Substitutions in an antibody Fv directed at a transport-associated protein

A tyrosine on a helix was the only aromatic residue at the site considered here, a largely polar surface of a transport-associated protein from Pseudomonadota. The binder was an antibody Fv, examined as a ranked series of variants. Every structure and every effect on binding described below came from computation, and none was measured.

Target sequence: MKKTTLLLTLGLAVLTPTLSGCFPAIATGVAATAAVAADRRTAGAVVEDEQLEWKISSAIQKALGDRAHVNVTSYNRIVLLTGEVPDEAAKQRAETLAKQTENVRAVVNELIIAAPSSLASRANDASLTTQVKARLVGNRDVPAHLVKVVTEGGVVYLMGLVTRREGDAATYVARTTSGVKRVVRVFEFISEAEAKRLDHAAKQSQNGR

Starting Fv: VH: QVQLQESGPGLVKPSETLSLTCTVSGFSISSSQLHWVRQAPGKGLEWLGVIIDGEVIAYNTPFTSRLTISVDTSKNQFSLKLSSVTAADTAVYYCARDDHDADDHWGQGTLVTVSS VL: EIVLTQSPDFQSVTPKEKVTITCRASQSILKNLHWYQQKPDQSPKLLIKHASTLESGIPSRFSGSGSGTDFTLTINSLEAEDAATYYCQQSFSPPVTFGQGTKLEIK

Here is the predicted structure of the unmutated complex.
Amino acid sequence: MKKTTLLLTLGLAVLTPTLSGCFPAIATGVAATAAVAADRRTAGAVVEDEQLEWKISSAIQKALGDRAHVNVTSYNRIVLLTGEVPDEAAKQRAETLAKQTENVRAVVNELIIAAPSSLASRANDASLTTQVKARLVGNRDVPAHLVKVVTEGGVVYLMGLVTRREGDAATYVARTTSGVKRVVRVFEFISEAEAKRLDHAAKQSQNGR
Amino acid sequence: QVQLQESGPGLVKPSETLSLTCTVSGFSISSSQLHWVRQAPGKGLEWLGVIIDGEVIAYNTPFTSRLTISVDTSKNQFSLKLSSVTAADTAVYYCARDDHDADDHWGQGTLVTVSS
Amino acid sequence: EIVLTQSPDFQSVTPKEKVTITCRASQSILKNLHWYQQKPDQSPKLLIKHASTLESGIPSRFSGSGSGTDFTLTINSLEAEDAATYYCQQSFSPPVTFGQGTKLEIK
């Protein structure tokens, strides 16, 4: 909860500076409500993704301990594993734990075999995420809230329910951000018609007060 | 040493397909950002499309129906096909490598003339 | 599509003078603006990346500045070899676009 809440609160606090009071499940209540209202995922899916991240992170931490640095990100129940593990067996163990978790649709295992990353490397990754997100806010083809951005070791991972056009624009923005070494697309591609339908449904839910 | 070189027919008939190849050396296509850019005689630079890490990511809007970019990593090549050409497609065609978001290496360019 | 408008289109200049070329973007592109020099029958050559970073091997008389929508390329003591066409280019969002070019001639 602390790490997830801090990340969500930090990103949303930049955009909505008057946020107050947060709860674990609705810890970013105003921010989470705004994200869900504009989000192509249902409110239940957003909450479920947070629960999957916590469950899988806890399971992996318990199994692998401090020799591993594993970040778990879930979007619409597609789970991305990034970070460093000591060997191939640990990499496969992390994937198995993620796949065994109830309601996981797919696991994308981007763990590398290396020692845990340095604090400087993690700070650089946070800076790259911020820079990519800032450029996405300015991009008229992809609103920033449609794309979840994860940066690990200078590699940017992109997740979201996007059209091919939106995903290509986001990929371009991420790859052309100075300091980004590689971009990995973890998108769920949908048609332009489906994207329009989901965006309309999100507005109806918001307009339902 | 980073090098890019365009090759292909210098003359193409109207309504046919313009086909060009960029052969690269000194770097991997699968970890690079590569562009096609053209310049009509006496005119400015016009971007055509980009390949990111071996995958075609974007085409310039006017060309989306006529332009195909493809990659052959085993030959260190990427290619351009522009269908249904007219005299307006007469240009020098460049391939270029991007080291982030600035094109720091360009091929020599190859002139393609569309004429009967 | 992000339109880049350069000014002037053409300039005839005396050696040793200071030359300023501007590029205006139709929307904010942060610092994602690059400058190229192109001499007749040659490929473009990168001069400045990210608005103000001088590319390796480029003489220090070249400099760039700006962010957002307004950008400037400056040549602080023009040399005869600087006669060329100069282009700005944005890489902020596809499609990638270039300015229309500024041709510099020596008097």

Residues were numbered sequentially along each chain, not by an antibody convention. Each step was made from, and compared with, the best design up to that point, called the parent.

Step 1 combined heavy-chain S31G + light-chain F92L, in CDR-H1 and CDR-L3, and computed binding went down. Neither the starting Fv nor this variant could be placed reliably on the target, so contacts offered no explanation. The starting design remained the parent.

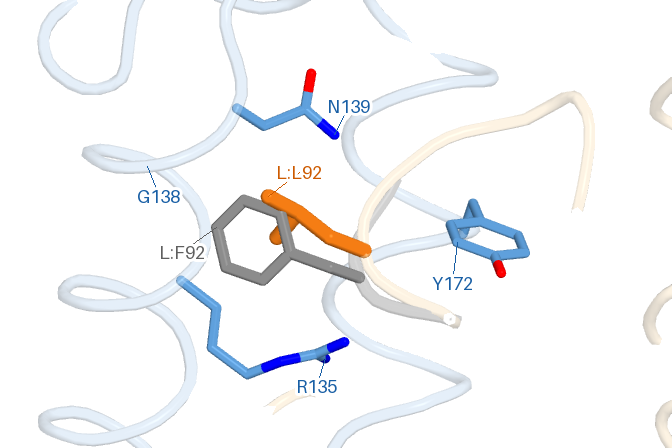
Light-chain F92L is shown with the old side chain in gray, the new one in orange, and target Arg135, Gly138, Asn139 and Tyr172 in blue. Dashes in these pictures mark polar contacts in a single prediction; the text goes by what most predictions agree on, which may be fewer bonds.

In step 2, heavy-chain D53E in CDR-H2 sent computed binding sharply up. The Fv now took a defined position, with heavy-chain Glu53 forming a salt bridge to target Arg175, resting against target Arg182 and Val183, and hydrogen bonding to the backbone of that valine. Glutamate has the charge of aspartate with one more methylene, and the added reach probably let it engage both arginine and backbone. This variant became the parent.

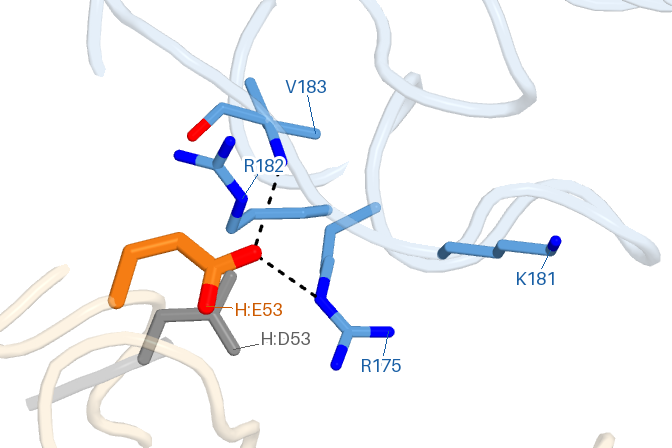
Heavy-chain D53E is shown with target Arg175, Lys181, Arg182 and Val183.

Step 3 introduced light-chain F92I, and computed binding went far down. Light-chain Phe92 had hydrogen bonded to target Arg135 through its backbone, whereas the variant had no dependable placement. Isoleucine offers the same backbone groups, so its branching or the missing ring may have disturbed the loop. Phenylalanine was retained.

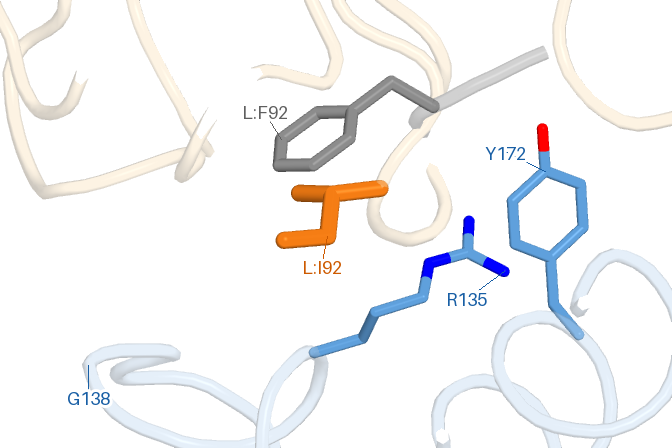
Light-chain F92I is shown with target Arg135, Gly138 and Tyr172.

With heavy-chain S31G + V50I in step 4, computed binding went down steeply. Heavy-chain Ser31 had only grazed target Arg175 and Arg182, and glycine gained a backbone hydrogen bond to the former. However, heavy-chain Ile50 lacked the contact that valine had made with target Tyr172. Heavy-chain Glu53 also lost its salt bridge and its packing against target Arg182, and heavy-chain Ile57 left target Thr171. CDR-H2 seemed to have shifted, although neither substitution could be blamed alone. Both were dropped.

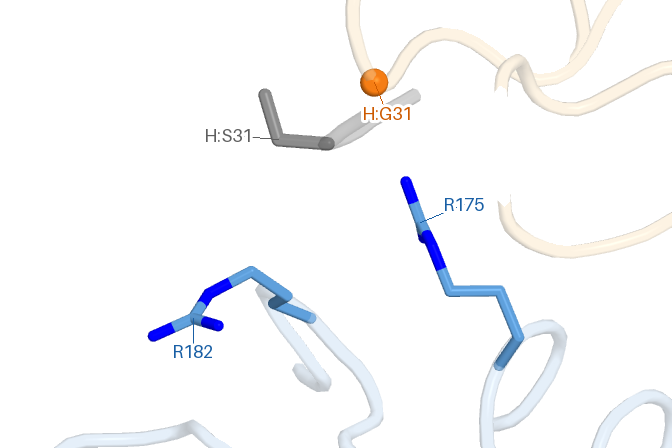
Heavy-chain S31G is shown with target Arg175 and Arg182.

Step 5, heavy-chain D101G in CDR-H3, left computed binding essentially unchanged. The aspartate had hydrogen bonded to target Ser178 and the backbone of target Gly179, while glycine merely brushed target Thr176. Some CDR-H2 packing was lost too, but heavy-chain Ser31, Gln33 and Glu53 gained contacts with target Arg175, which may have balanced the losses. The parent was kept.

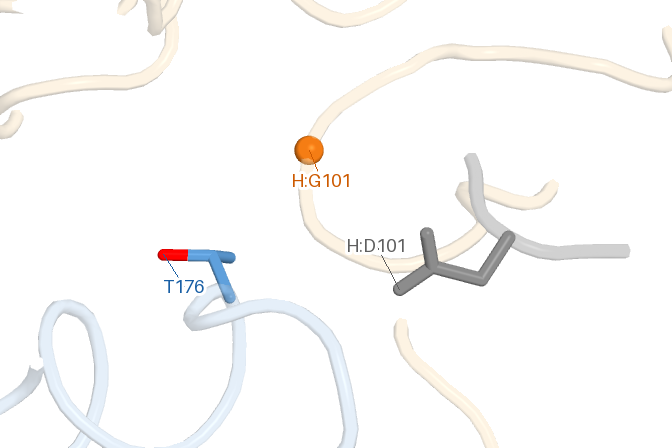
Heavy-chain D101G is shown near target Thr176, with the old binder superimposed on the new pose.

Step 6 made heavy-chain Q33I in CDR-H1, and computed binding went up. Both side chains lay against target Arg175, and heavy-chain Ser31 now added a backbone hydrogen bond to that residue. Arginine carries its charge at the end of a hydrocarbon stem, and a compact nonpolar neighbor plausibly suited that stem better than a flexible amide. Isoleucine was carried forward.

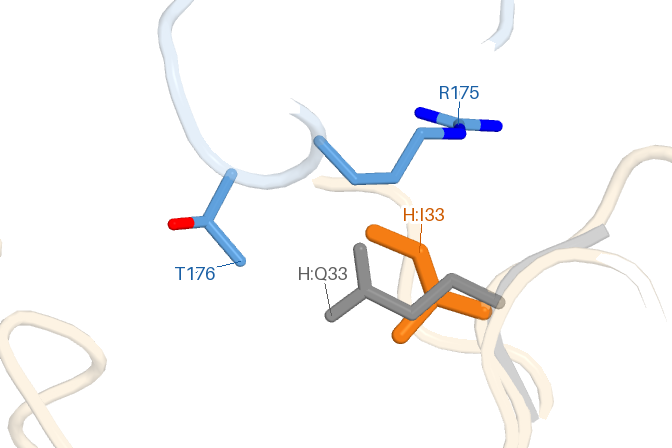
Heavy-chain Q33I is shown with target Arg175 and Thr176.

After heavy-chain E53F in step 7, computed binding went sharply down. The glutamate had supplied the salt bridge to target Arg175 and the hydrogen bond to the target Val183 backbone, and with phenylalanine the Fv could no longer be positioned with confidence. A bulky, uncharged ring can form neither bond, which probably accounted for the loss. Glutamate stayed.

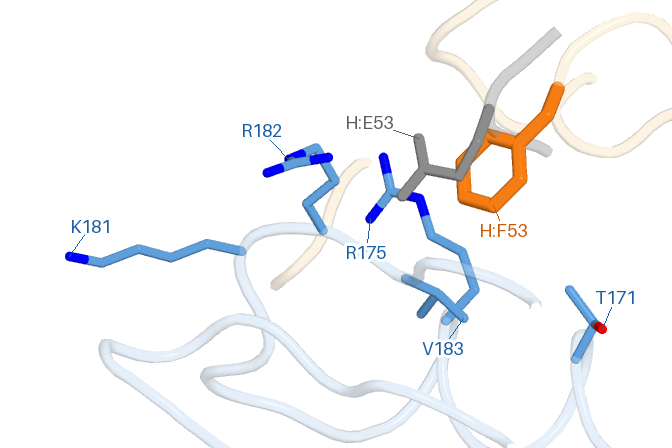
Heavy-chain E53F is shown with target Thr171, Arg175, Arg182 and Val183.

Step 8 paired heavy-chain I33L + E53D, and computed binding went down by a large margin. Leucine still met target Arg175 and also reached target Tyr172. Aspartate kept the salt bridge but gave up target Arg182 and Val183, while heavy-chain Val50 lost target Tyr172. New light-chain contacts with target Gly138 and Asn139 evidently did not compensate, and the pair was discarded.

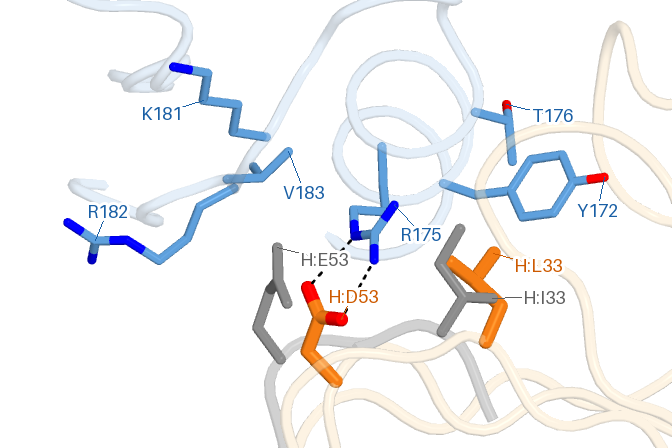
Heavy-chain I33L + E53D is shown with target Tyr172, Arg175, Arg182 and Val183.

In step 9, heavy-chain I33W drove computed binding far down. Isoleucine had fitted against target Arg175, but the tryptophan variant settled into no trustworthy arrangement. The indole was probably too large for the space beside the arginine, and the parent stood.

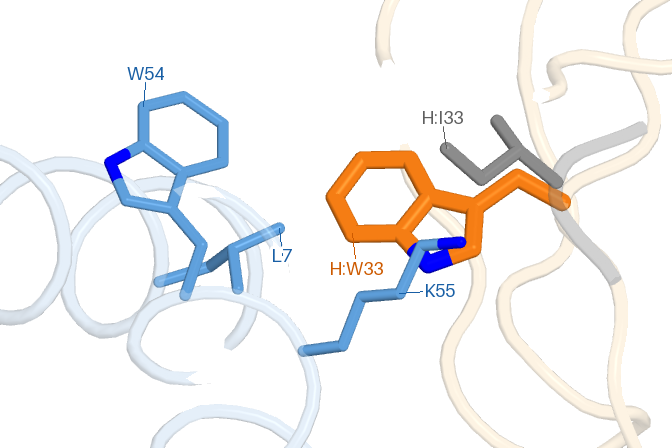
Heavy-chain I33W is shown with target Leu7, Trp54 and Lys55, the old binder superimposed on the new pose.

Step 10 made heavy-chain E53D alone, and computed binding went down. The salt bridge to target Arg175 survived, but the packing against target Arg182 and the hydrogen bond to target Val183 did not. Heavy-chain Val50 again left target Tyr172, although packing was gained at target Arg135, Gly138 and Thr176. In this parent, reach appeared to matter as well as charge, and glutamate was retained.

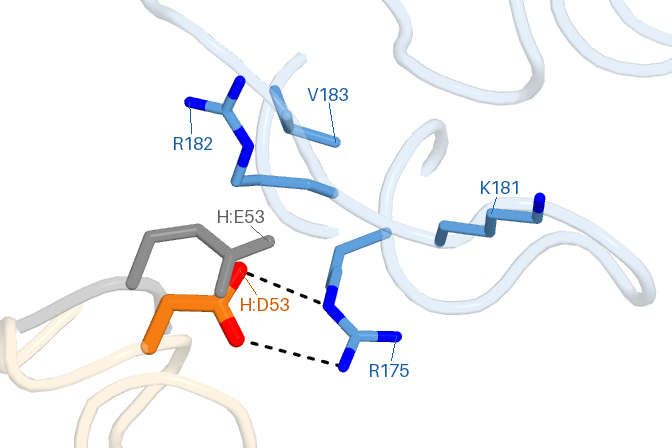
Heavy-chain E53D is shown with target Arg175, Lys181, Arg182 and Val183.

Heavy-chain I33L alone, in step 11, took computed binding down. Leucine touched target Arg175 as isoleucine had, yet heavy-chain Ser31 lost its hydrogen bond there, and heavy-chain Val50 and Asp101 lost packing against target Tyr172 and Ser178, respectively. Since the two residues are isomers, shape presumably made the difference, and isoleucine stayed. Each half of step 8 had thus been unfavorable, though less so than the pair.

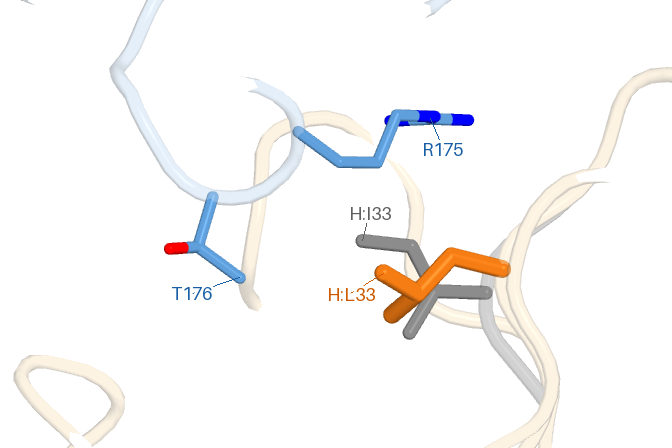
Heavy-chain I33L is shown with target Arg175 and Thr176.

Step 12 combined heavy-chain A58F + D101G, and computed binding went up. Heavy-chain Ala58 in CDR-H2 had made no lasting contact, whereas phenylalanine lay across target Asp168, Ala169 and Tyr172. The glycine again gave up the aspartate's hydrogen bonds. Nearby packing was rearranged: among other changes, heavy-chain Val56 replaced Ile57 against target Asp168, and heavy-chain Glu53 leaned on target Arg175 instead of Arg182. Because D101G had been neutral in an earlier parent, the ring covering the helix was the likelier source of the gain, though it was never tested alone. Both substitutions entered the parent.

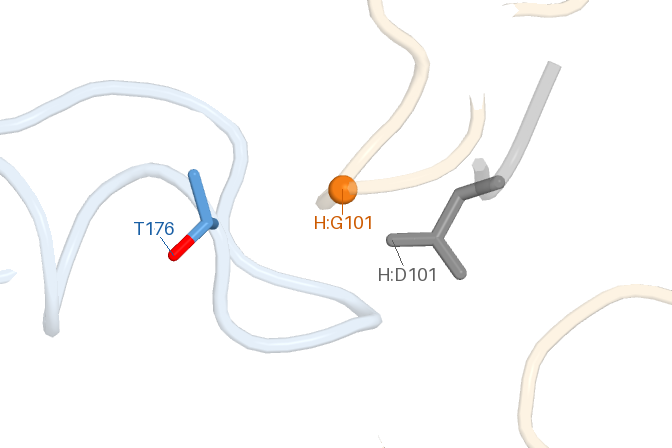
Heavy-chain D101G is shown beside target Thr176, with the old binder overlaid on the new pose.

With heavy-chain H100V in step 13, computed binding went down steeply. This CDR-H3 histidine had lain along target Thr176, Thr177 and Ser178 and hydrogen bonded to the target Val180 backbone. Valine lost that bond and the contact with target Thr176, and light-chain Leu30 and Asn32 came away from target Arg135. A branched, nonpolar side chain may have sat poorly against this polar stretch and displaced the Fv. Histidine was kept.

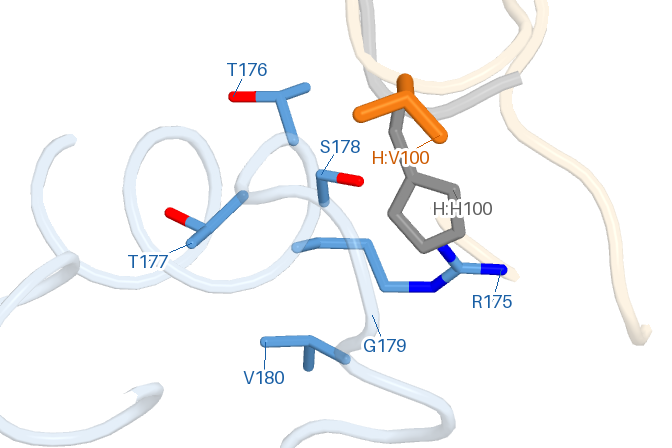
Heavy-chain H100V is shown with target Arg175 through Val180.

Step 14 introduced heavy-chain D98H + light-chain N32D, and computed binding went down. In CDR-L1, the new aspartate turned a packing contact with target Arg135 into a salt bridge. Heavy-chain residue 98 hardly met target Thr176 in either form, but heavy-chain His100 lost its backbone partner and its packing against target Thr176 and Thr177. A disturbance of CDR-H3 may have outweighed the new charge pair. Neither substitution was adopted.

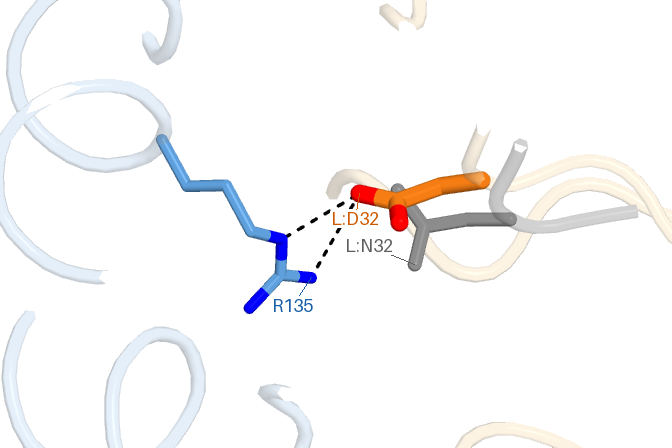
Light-chain N32D is shown with target Arg135.

In step 15, heavy-chain E53D + H100G moved computed binding up. Aspartate preserved the packing and salt bridge at target Arg175. In this parent the glutamate no longer held target Arg182 or Val183, so shortening it may have cost less than in step 10. Glycine only skimmed the residues that histidine had covered, while heavy-chain Ile33 gained target Thr176. The contacts did not fully explain the gain, although a small, flexible residue might have eased the fit in a way valine could not. The pair was carried forward together.

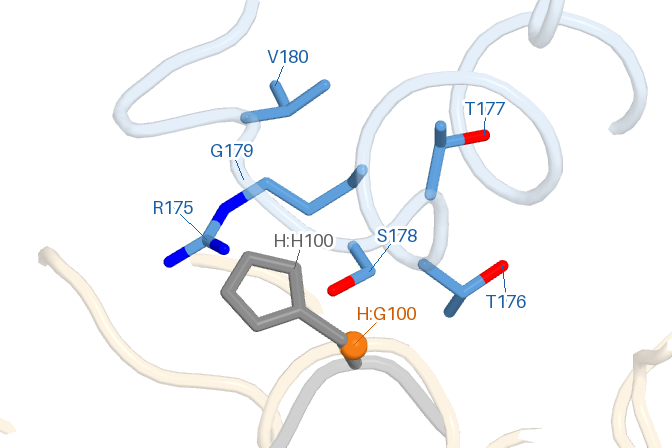
Heavy-chain H100G is shown with target Arg175 through Val180.

Step 16 joined heavy-chain D53M + light-chain P94M, and computed binding went far down. Heavy-chain Met53 touched target Val183 but lost the aspartate's packing and salt bridge at target Arg175. Light-chain Met94 met target Tyr172 as proline had, while heavy-chain Phe58 lost that tyrosine. Removal of the charge was a plausible cause, consistent with step 7, but replacing the rigid proline could also have contributed. The parent was unchanged.

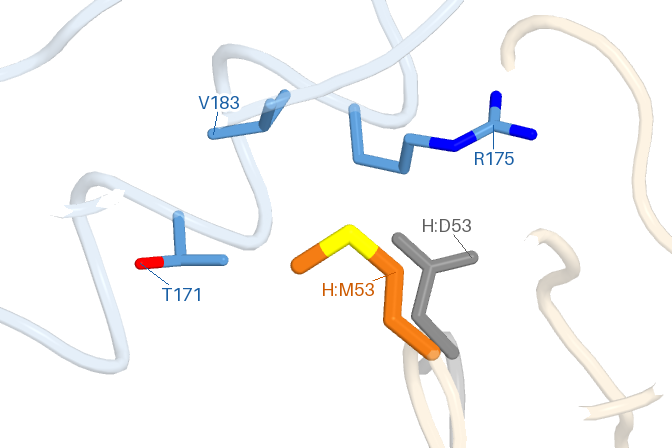
Heavy-chain D53M is shown with target Thr171, Arg175 and Val183.

With heavy-chain G101A + light-chain N32G in step 17, computed binding went down. Heavy-chain Gly101 had brushed target Thr176 and light-chain Asn32 had rested against target Arg135, but neither replacement held a stable contact. Heavy-chain Ile33 also lost target Thr176, and light-chain Ser91 lost its backbone hydrogen bond to target Arg135. Either substitution could have loosened the fit, and both were set aside.

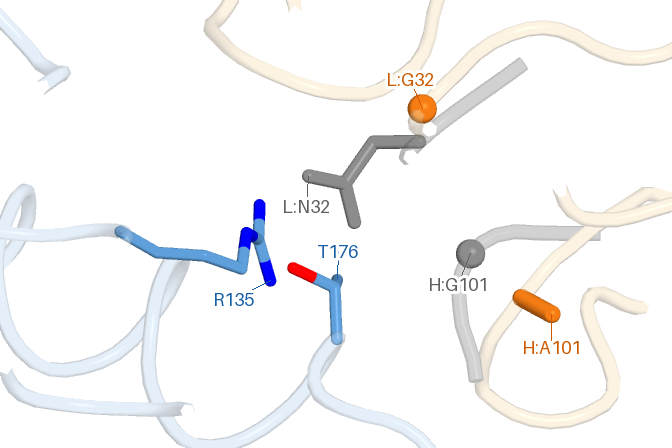
Heavy-chain G101A + light-chain N32G is shown with target Arg135 and Thr176.

The best design overall came from step 15, with computed binding far above that of the start and a confidently predicted interface. It differed from the start by heavy-chain Q33I + A58F + H100G + D101G, heavy-chain position 53 having returned to aspartate.

Final Fv: VH: QVQLQESGPGLVKPSETLSLTCTVSGFSISSSILHWVRQAPGKGLEWLGVIIDGEVIFYNTPFTSRLTISVDTSKNQFSLKLSSVTAADTAVYYCARDDGGADDHWGQGTLVTVSS VL: EIVLTQSPDFQSVTPKEKVTITCRASQSILKNLHWYQQKPDQSPKLLIKHASTLESGIPSRFSGSGSGTDFTLTINSLEAEDAATYYCQQSFSPPVTFGQGTKLEIK

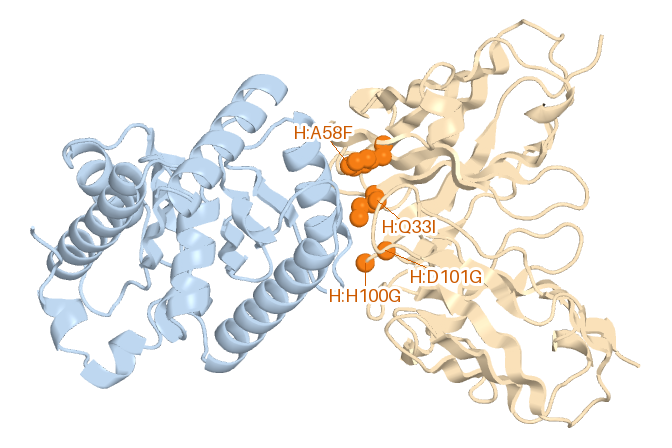
The whole final complex is shown with the target in pale blue, the binder in pale orange, and side chains that differ from the start as orange spheres.

The predictions favored a binder that surrounded target Arg175 with an acid at heavy-chain position 53, isoleucine at heavy-chain position 33, packing from heavy-chain Ile52 and a backbone hydrogen bond from heavy-chain Ser31. The preferred length of the acid appeared to depend on the surrounding loops. They also favored an aromatic ring at heavy-chain position 58 over the helix bearing target Tyr172, which light-chain Pro94 touched as well, and accommodated glycines at heavy-chain positions 100 and 101. Light-chain Leu30, Asn32, Ser91 and Phe92 held target Arg135, and heavy-chain Glu55 paired with target Arg185.

The predictions disfavored nonpolar residues at heavy-chain position 53, leucine or tryptophan at heavy-chain position 33, valine at heavy-chain position 100, and aliphatic replacements for light-chain Phe92. A new salt bridge or hydrogen bond was not enough to raise computed binding when the variant also gave up the contacts that seated a neighboring loop.